Q: The target is an Spx/MgsR family RNA polymerase-binding regulatory protein from Spirosomataceae: MITIYGIPNCDMIKKTMDWFKANNIVYQFHDYRKEGISAEKLKEWISQAPLDKVFNKNSTTYKELPEEVKNAIVDEESAIKAMMESTSIIKRPIVDDNGKLMVVGFKADQFKVIFTPDAQ

The starting binder is a nanobody: EVQLVESGGGLVQPGGSLRLSCAASRFLSRYPYTYWVRQAPGKGLEWVSEINVILDYTKYPDSVKGRFTISRDNAKNTLYLQMNSLRPEDTAVYYCAARRITYSGRSRIVEEYRGQGTLVTVSS

In silico complex, binder last:
């Protein structure tokens, strides 16, 4: 089961959901703001890809953190805690298939290659 | 389906190097997850390397980490395994594999293809 993680008012999330609909692929949506994120899910993702693929150091939220808070983020466990406390620090969209990390970010040409079968 | 053909195996002395190639008949770019496995005589399959070009990572078990390097050239439809500092226990038939998961409606389709293998013998 495909799950798209993000926030609903983000243009890239809307494009992602629209892409799956247009390609007749069933998905669920996980709204970071309503549902938060578990430590177990974050650990699952960072076991499959480098932390930098999940953790968004370019987010305004991260950049505006107090310096002492940023300095406390020194390992995977502290990064997970920061992401749970502020889901804006998590990259979006993330596309997950029953715990398998499929992609991070939306690119329509890449999605066609990854998710759709060859011509019928 | 994709056909995979390994080459570059042979006899090499301990400490030597070999570069294995895996030529795909088409569409390697449609398989973001590609990897090498090996089978030593009388043993099961052992995973030795993987590359995921979507998530931008490579992985290796401790037994080959630092000695083996996987790489991929999508334009040439070719996967490579550079093997350095070879040891007698690296003797095996090496197989490349390509895997993808695609979707239609609720259907989840797993496709995995594996080559016929190329023999690597590490011996004096």
């Amino acid at each position: 089961m495909i799950t798209i993680y993000g926030i609903p008012n983000c243009d890239m999330i809307k494009k992602t959901m629209d892409w799956f609909k247009a390609n007749n692929i069933v998905y669920q949506f996980h709204d970071y703001r309503k549902e938060g994120i578990s430590a177990e899910k974050l650990k699952e993702w960072i076991s499959q890809a480098p932390l930098d693929k999940v953790f968004n150091k370019n987010s305004t939220t991260y950049k505006e953190l107090p310096e002492e808070v940023k300095n406390a983020i020194v390992d995977e466990e502290s990064a997970i805690k920061a992401m749970m406390e502020s889901t804006s620090i998590i990259k979006r969209p993330i596309v997950d298939d029953n715990g398998k990390l499929m992609v991070v970010g939306f690119k329509a040409d890449q999605f066609k290659v990854i998710f759709t079968p060859d011509a019928q | 389906e994709v056909q995979l053909v390994e080459s570059g195996g042979g006899l090499v002395q301990p400490g030597g190097s070999l570069r294995l190639s895996c030529a795909a008949s088409r569409f390697l770019s449609r398989y973001p997850y590609t990897y090498w496995v090996r089978q030593a005589p009388g043993k099961g399959l052992e995973w030795v390397s993987e590359i995921n070009v979507i998530l931008d990572y490579t992985k290796y078990p401790d037994s080959v980490k630092g000695r083996f390097t996987i790489s991929r050239d999508n334009a040439k439809n070719t996967l490579y395994l550079q093997m350095n500092s070879l040891r007698p226990e690296d003797t095996a038939v090496y197989y490349c594999a390509a895997r993808r998961i695609t979707y239609s409606g609720r259907s989840r389709i797993v496709e995995e293809y594996r080559g016929q293998g190329t023999l690597v013998t590490v011996s004096s």

How does it sit?

A: Numbering each chain sequentially, the binder's CDR3 lays Y103 among target I2, I25, D97, M102 and F115. CDR2 meets target S47, Q48 and the L101–V103 strand, while CDR1 reaches target V113 and D118. These structures are modeled, so every binding effect is a prediction rather than a measurement.

Q: What about changing binder Y to W at position 57, which rests against target Q48?

A: Predicted binding is essentially unchanged. The tryptophan hydrogen-bonds to the target's Q48 backbone and touches A49, apparently with no net benefit. The start remains the running best.

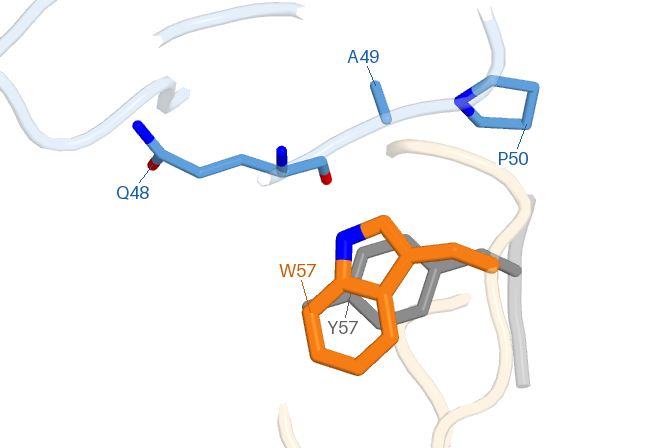
Y to W at 57 beside target Q48, A49 and P50, with the old side chain gray, the new orange and target residues blue. Throughout, dashed lines are the polar contacts of just the one model drawn; the text counts only contacts that most of the models share.

Q: And L to D at 55, Y to D at 57 and I to D at 101? They touch target L101, Q48 and K100, respectively.

A: The predicted effect is strongly negative, and no reliable pose emerges. Burying carboxylates where hydrophobic groups sat is probably costly, though no single change can be blamed.

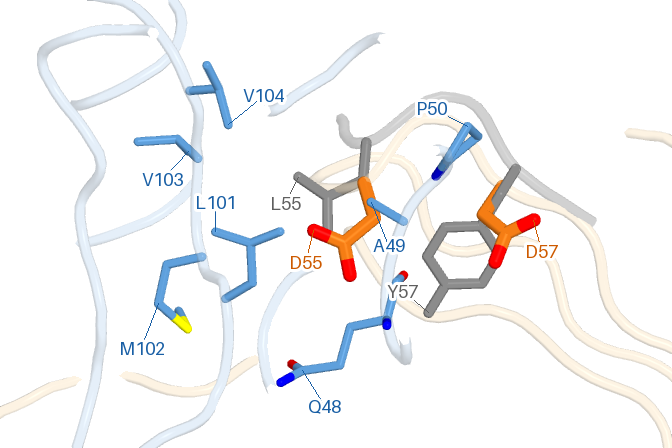
L to D at 55 and Y to D at 57, overlaid on the earlier pose near target Q48–P50 and L101–V104.

Q: T to Y at 102, in CDR3? The threonine lies against target F115, T116 and P117.

A: Predicted binding is reduced. Tyrosine keeps those partners, but binder G105 loses its backbone hydrogen bonds to target N24 and V26, suggesting the loop shifts.

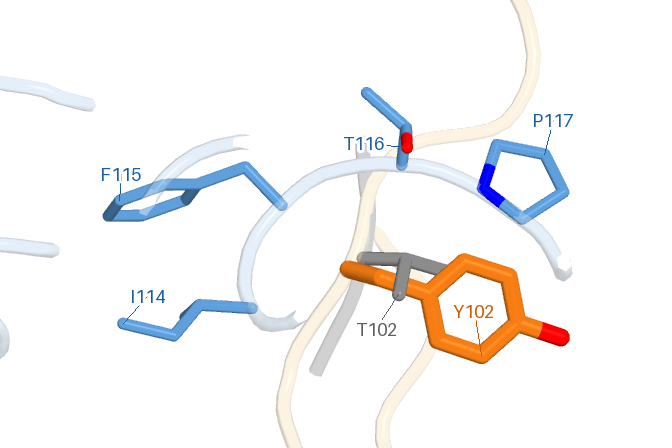
T to Y at 102 beside target I114–P117.

Q: P to K at 32, where CDR1 just grazes target I114?

A: This mutant is far less likely to bind, by the model, and cannot be placed confidently. So faint a contact hardly explains that; proline may shape the loop.

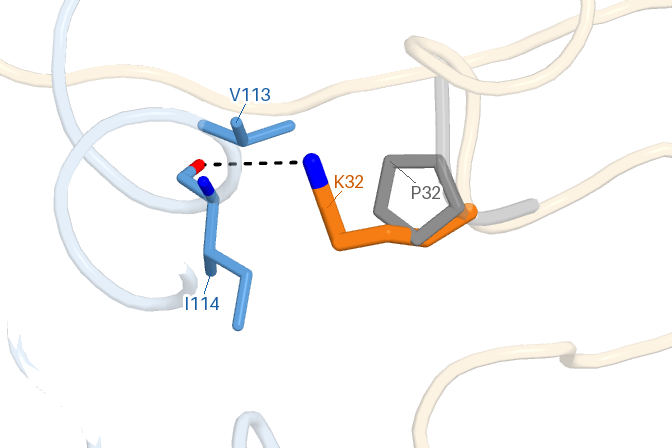
P to K at 32 near target V113 and I114.

Q: Y to W at 33, a CDR1 position with no consistent target contact?

A: Predicted binding is improved, making this the running best. Tryptophan reaches target K100 and M102, and binder I101 also gains contact with M102. The larger ring probably covers surface that tyrosine cannot.

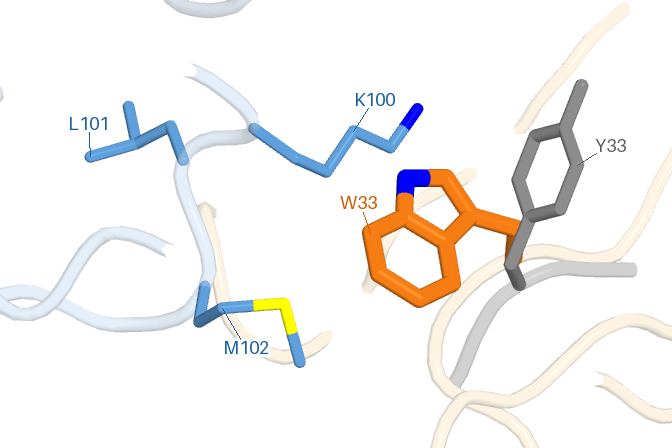
Y to W at 33 beside target K100, L101 and M102.

Q: T to L at 102, against target F115, T116 and P117?

A: That is predicted to impair binding. Leucine retains only P117, and binder R100 loses its salt bridge to target D118. Hydrophobicity alone seems insufficient here.

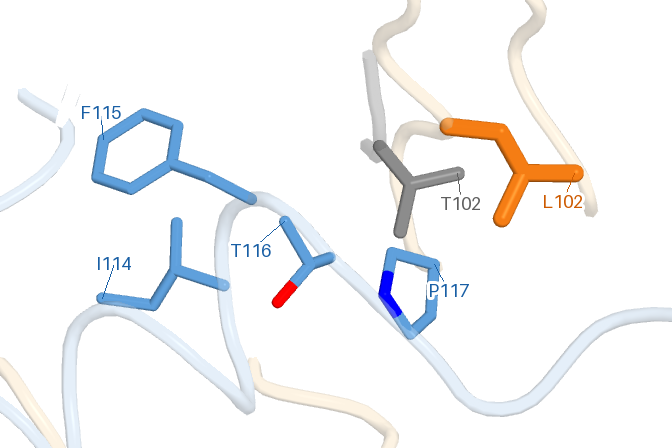
T to L at 102 beside target I114–P117.

Q: Y to R at 103, G to Y at 105 and I to V at 109? Besides its packing, the tyrosine hydrogen-bonds to target D97 and the F115 backbone. The glycine bonds to target N24 and V26, and the isoleucine brushes target P117.

A: Predicted binding is greatly reduced, with no dependable pose. Arginine may suit the largely hydrophobic pocket poorly, or replacing glycine may distort the loop; the effects cannot be separated.

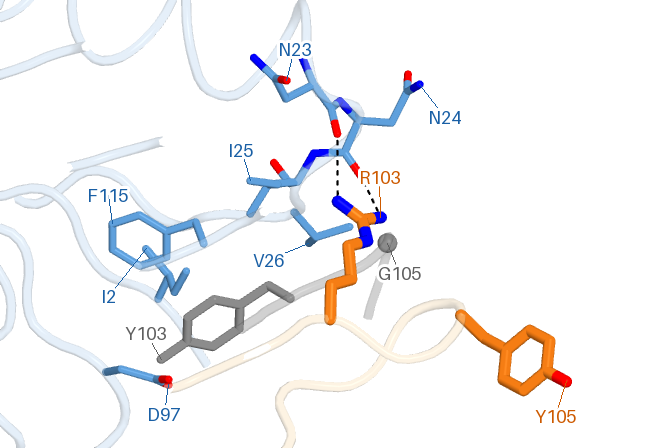
Y to R at 103 and G to Y at 105 near target I2, N23–V26, D97 and F115.

Q: What about Y to I at 103 alone, in that same pocket?

A: The predicted effect is negative and large. Isoleucine touches only target I2 and F115, and both hydrogen bonds disappear. The pocket apparently favors tyrosine's reach and hydroxyl.

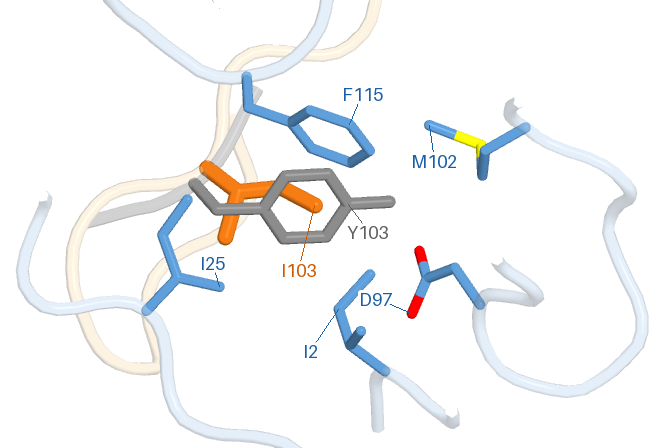
Y to I at 103 among target I2, I25, D97, M102 and F115.

Q: Y to W at 57 again, now with binder W33 present? Here the tyrosine contacts target Q48, A49 and P50.

A: This time predicted binding is reduced. Tryptophan keeps those contacts, but binder D56 loses its salt bridge to target K53, binder K59 its hydrogen bond to target S47, and binder I101 its contact with target M102. In this setting, the extra bulk may displace neighbors.

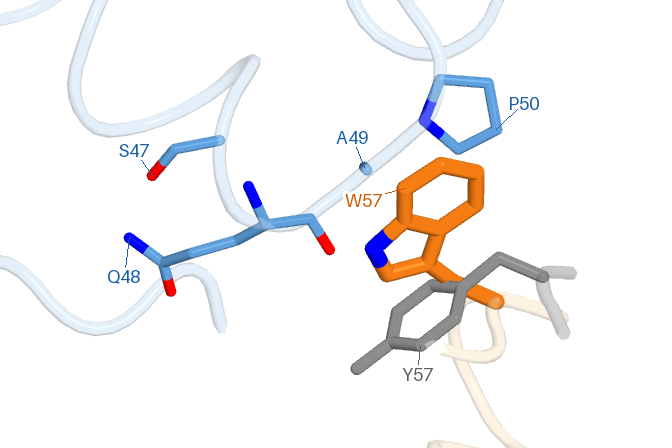
Y to W at 57 beside target S47–P50.

Q: I to P at 101, which leans on target M102?

A: The change is predicted to impair binding severely. Proline only skims target M102 and I114, and binder T102 loses target F115. Its rigid backbone probably reshapes CDR3, outweighing new hydrogen bonds from binder R100.

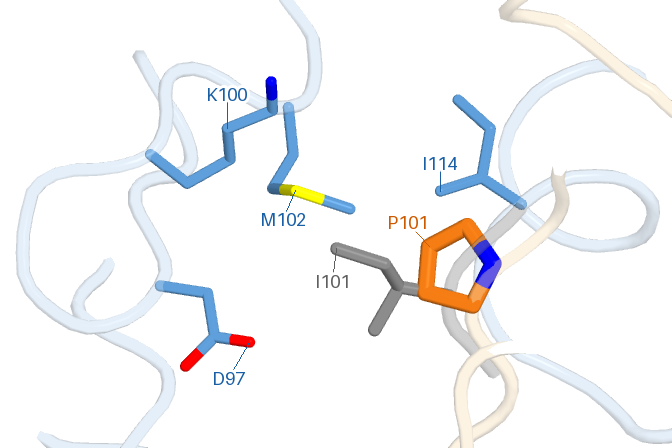
I to P at 101 near target D97, K100, M102 and I114.

Q: T to E at 102, on target F115, T116 and P117?

A: The predicted effect is about neutral, so threonine stays. Glutamate touches only T116. Elsewhere, new CDR2 hydrogen bonds to target Q48 and K53 may offset a lost salt bridge to K53.

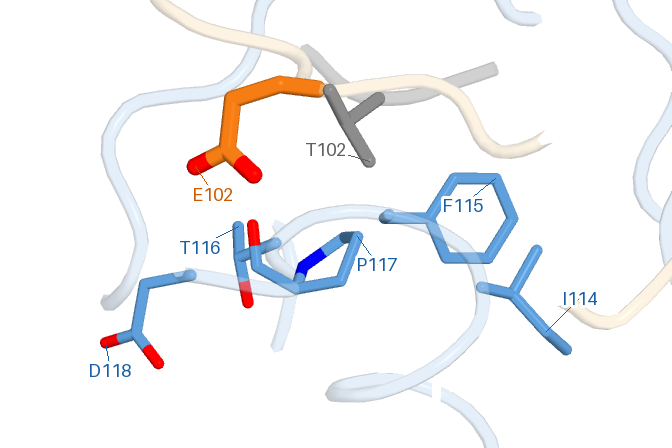
T to E at 102 beside target I114–D118.

Q: Y to N at 57, replacing the ring against target Q48, A49 and P50?

A: The predicted effect is positive, and this becomes the running best. Asparagine keeps all three contacts and hydrogen-bonds to the Q48 backbone. Binder I54 gains a backbone bond to target K53, while binder K59 loses its bond to target S47. Tryptophan also bonds to Q48 in the first mutant without benefit, so a smaller residue letting CDR2 settle may matter more.

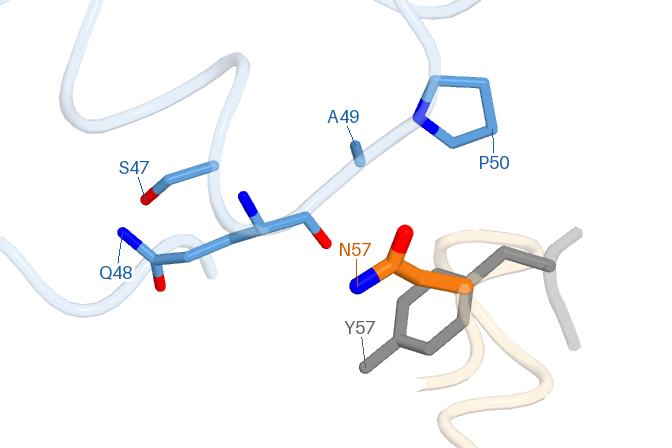
Y to N at 57 beside target S47–P50.

Q: S to E at 29, in CDR1, which scarcely reaches target V113?

A: Predicted binding is about unchanged, and the change is not kept. Glutamate remains just as peripheral, which probably explains it, although binder K59 regains its bond to target S47.

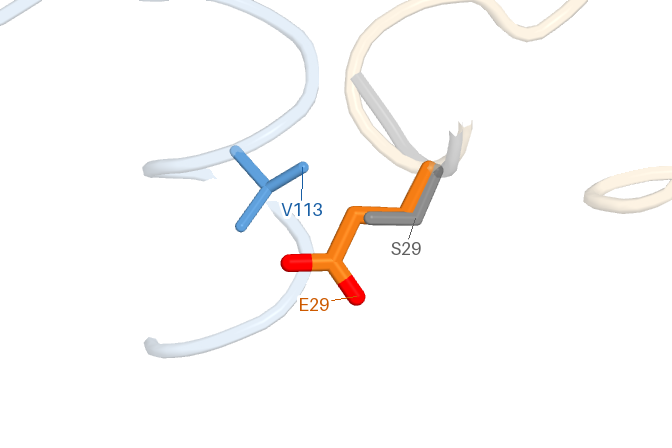
S to E at 29 near target V113.

Q: What if S to E at 29 comes with T to F at 102 and S to T at 107? Binder S29 grazes target V113, binder T102 lies on target F115–P117, and binder S107 has no stable partner.

A: This mutant is more likely to bind, by the model, and all three changes enter the running best. Glutamate now rests on V113, phenylalanine keeps the old threonine's partners, and position 107 stays free. Binder R30 gains contacts with target V113 and D118. The glutamate is neutral alone and the other changes are never isolated, so credit belongs to the combination.

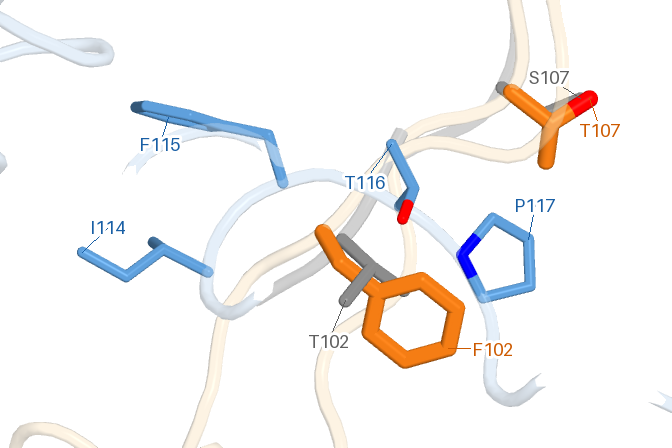
T to F at 102 and S to T at 107, with target I114–P117.

Q: Y to N at 103? The tyrosine now touches target I2, I25 and D97, with hydrogen bonds to D97 and the F115 backbone.

A: Predicted binding is sharply reduced. Asparagine keeps only I25 and neither bond; it is probably too short and polar to fill the pocket.

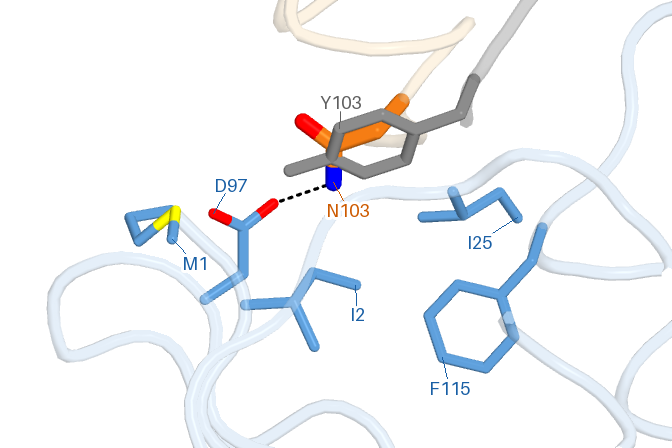
Y to N at 103 near target M1, I2, I25, D97 and F115.

Q: R to V at 30, K to N at 59 and F to N at 102? The arginine salt-bridges target D118 and bonds to the backbone at V113, T116 and P117. The lysine bonds to target S47, and the phenylalanine covers target F115–P117.

A: Together they are predicted to impair binding. Binder positions 30 and 59 almost lose touch with the target. Binder N102 hydrogen-bonds to target D118, apparently too little compensation, though each change's share is unknown.

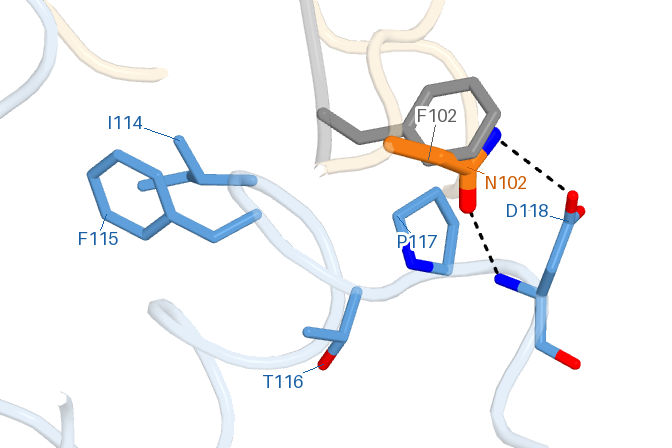
F to N at 102 beside target I114–D118.

Q: I to T at 54, where CDR2 meets target V103, Q110 and I114?

A: Predicted binding is roughly unchanged, and isoleucine stays. Threonine loses Q110 but retains V103 and I114, suggesting those hydrophobic contacts suffice.

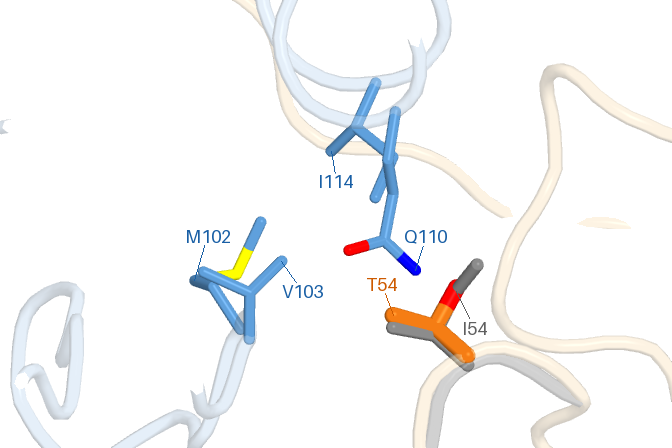
I to T at 54 near target M102, V103, Q110 and I114.

Q: Which design is best overall?

A: The one carrying S to E at 29, Y to W at 33, Y to N at 57, T to F at 102 and S to T at 107. Its predicted binding is greatly improved over the start, and its interface is modeled with confidence.

Its sequence is: EVQLVESGGGLVQPGGSLRLSCAASRFLERYPWTYWVRQAPGKGLEWVSEINVILDNTKYPDSVKGRFTISRDNAKNTLYLQMNSLRPEDTAVYYCAARRIFYSGRTRIVEEYRGQGTLVTVSS

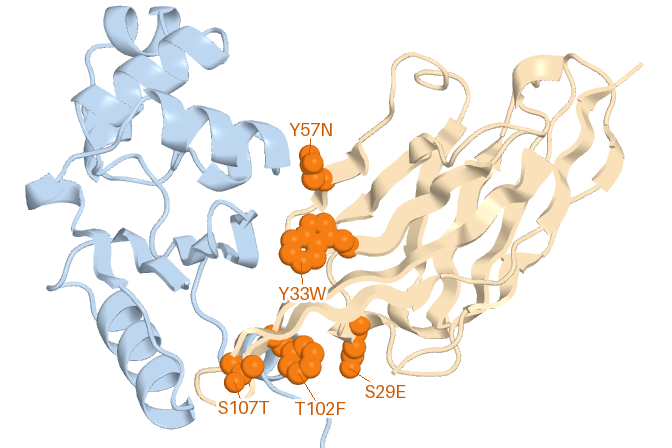
The final complex, with the target pale blue, the binder pale orange and side chains differing from the start as orange spheres.

Q: What does this target want from a binder?

A: The predictions favor tyrosine at binder 103, reaching target I2 and I25 while bonding to D97. They also favor tryptophan at binder 33 and isoleucine at 101 over target M102, and a compact asparagine at binder 57 against target Q48–P50. Binder R30 and R100 pair with target D118, binder R108 with target D97, and binder D56 with target K53, though none is changed alone. Binder 102 depends on context: threonine and glutamate fare alike, tyrosine and leucine do worse, and phenylalanine is supported only in combination. Binder 54 tolerates threonine.

The models disfavor replacing binder Y103 or P32, putting proline at 101, and placing aspartates together at 55, 57 and 101.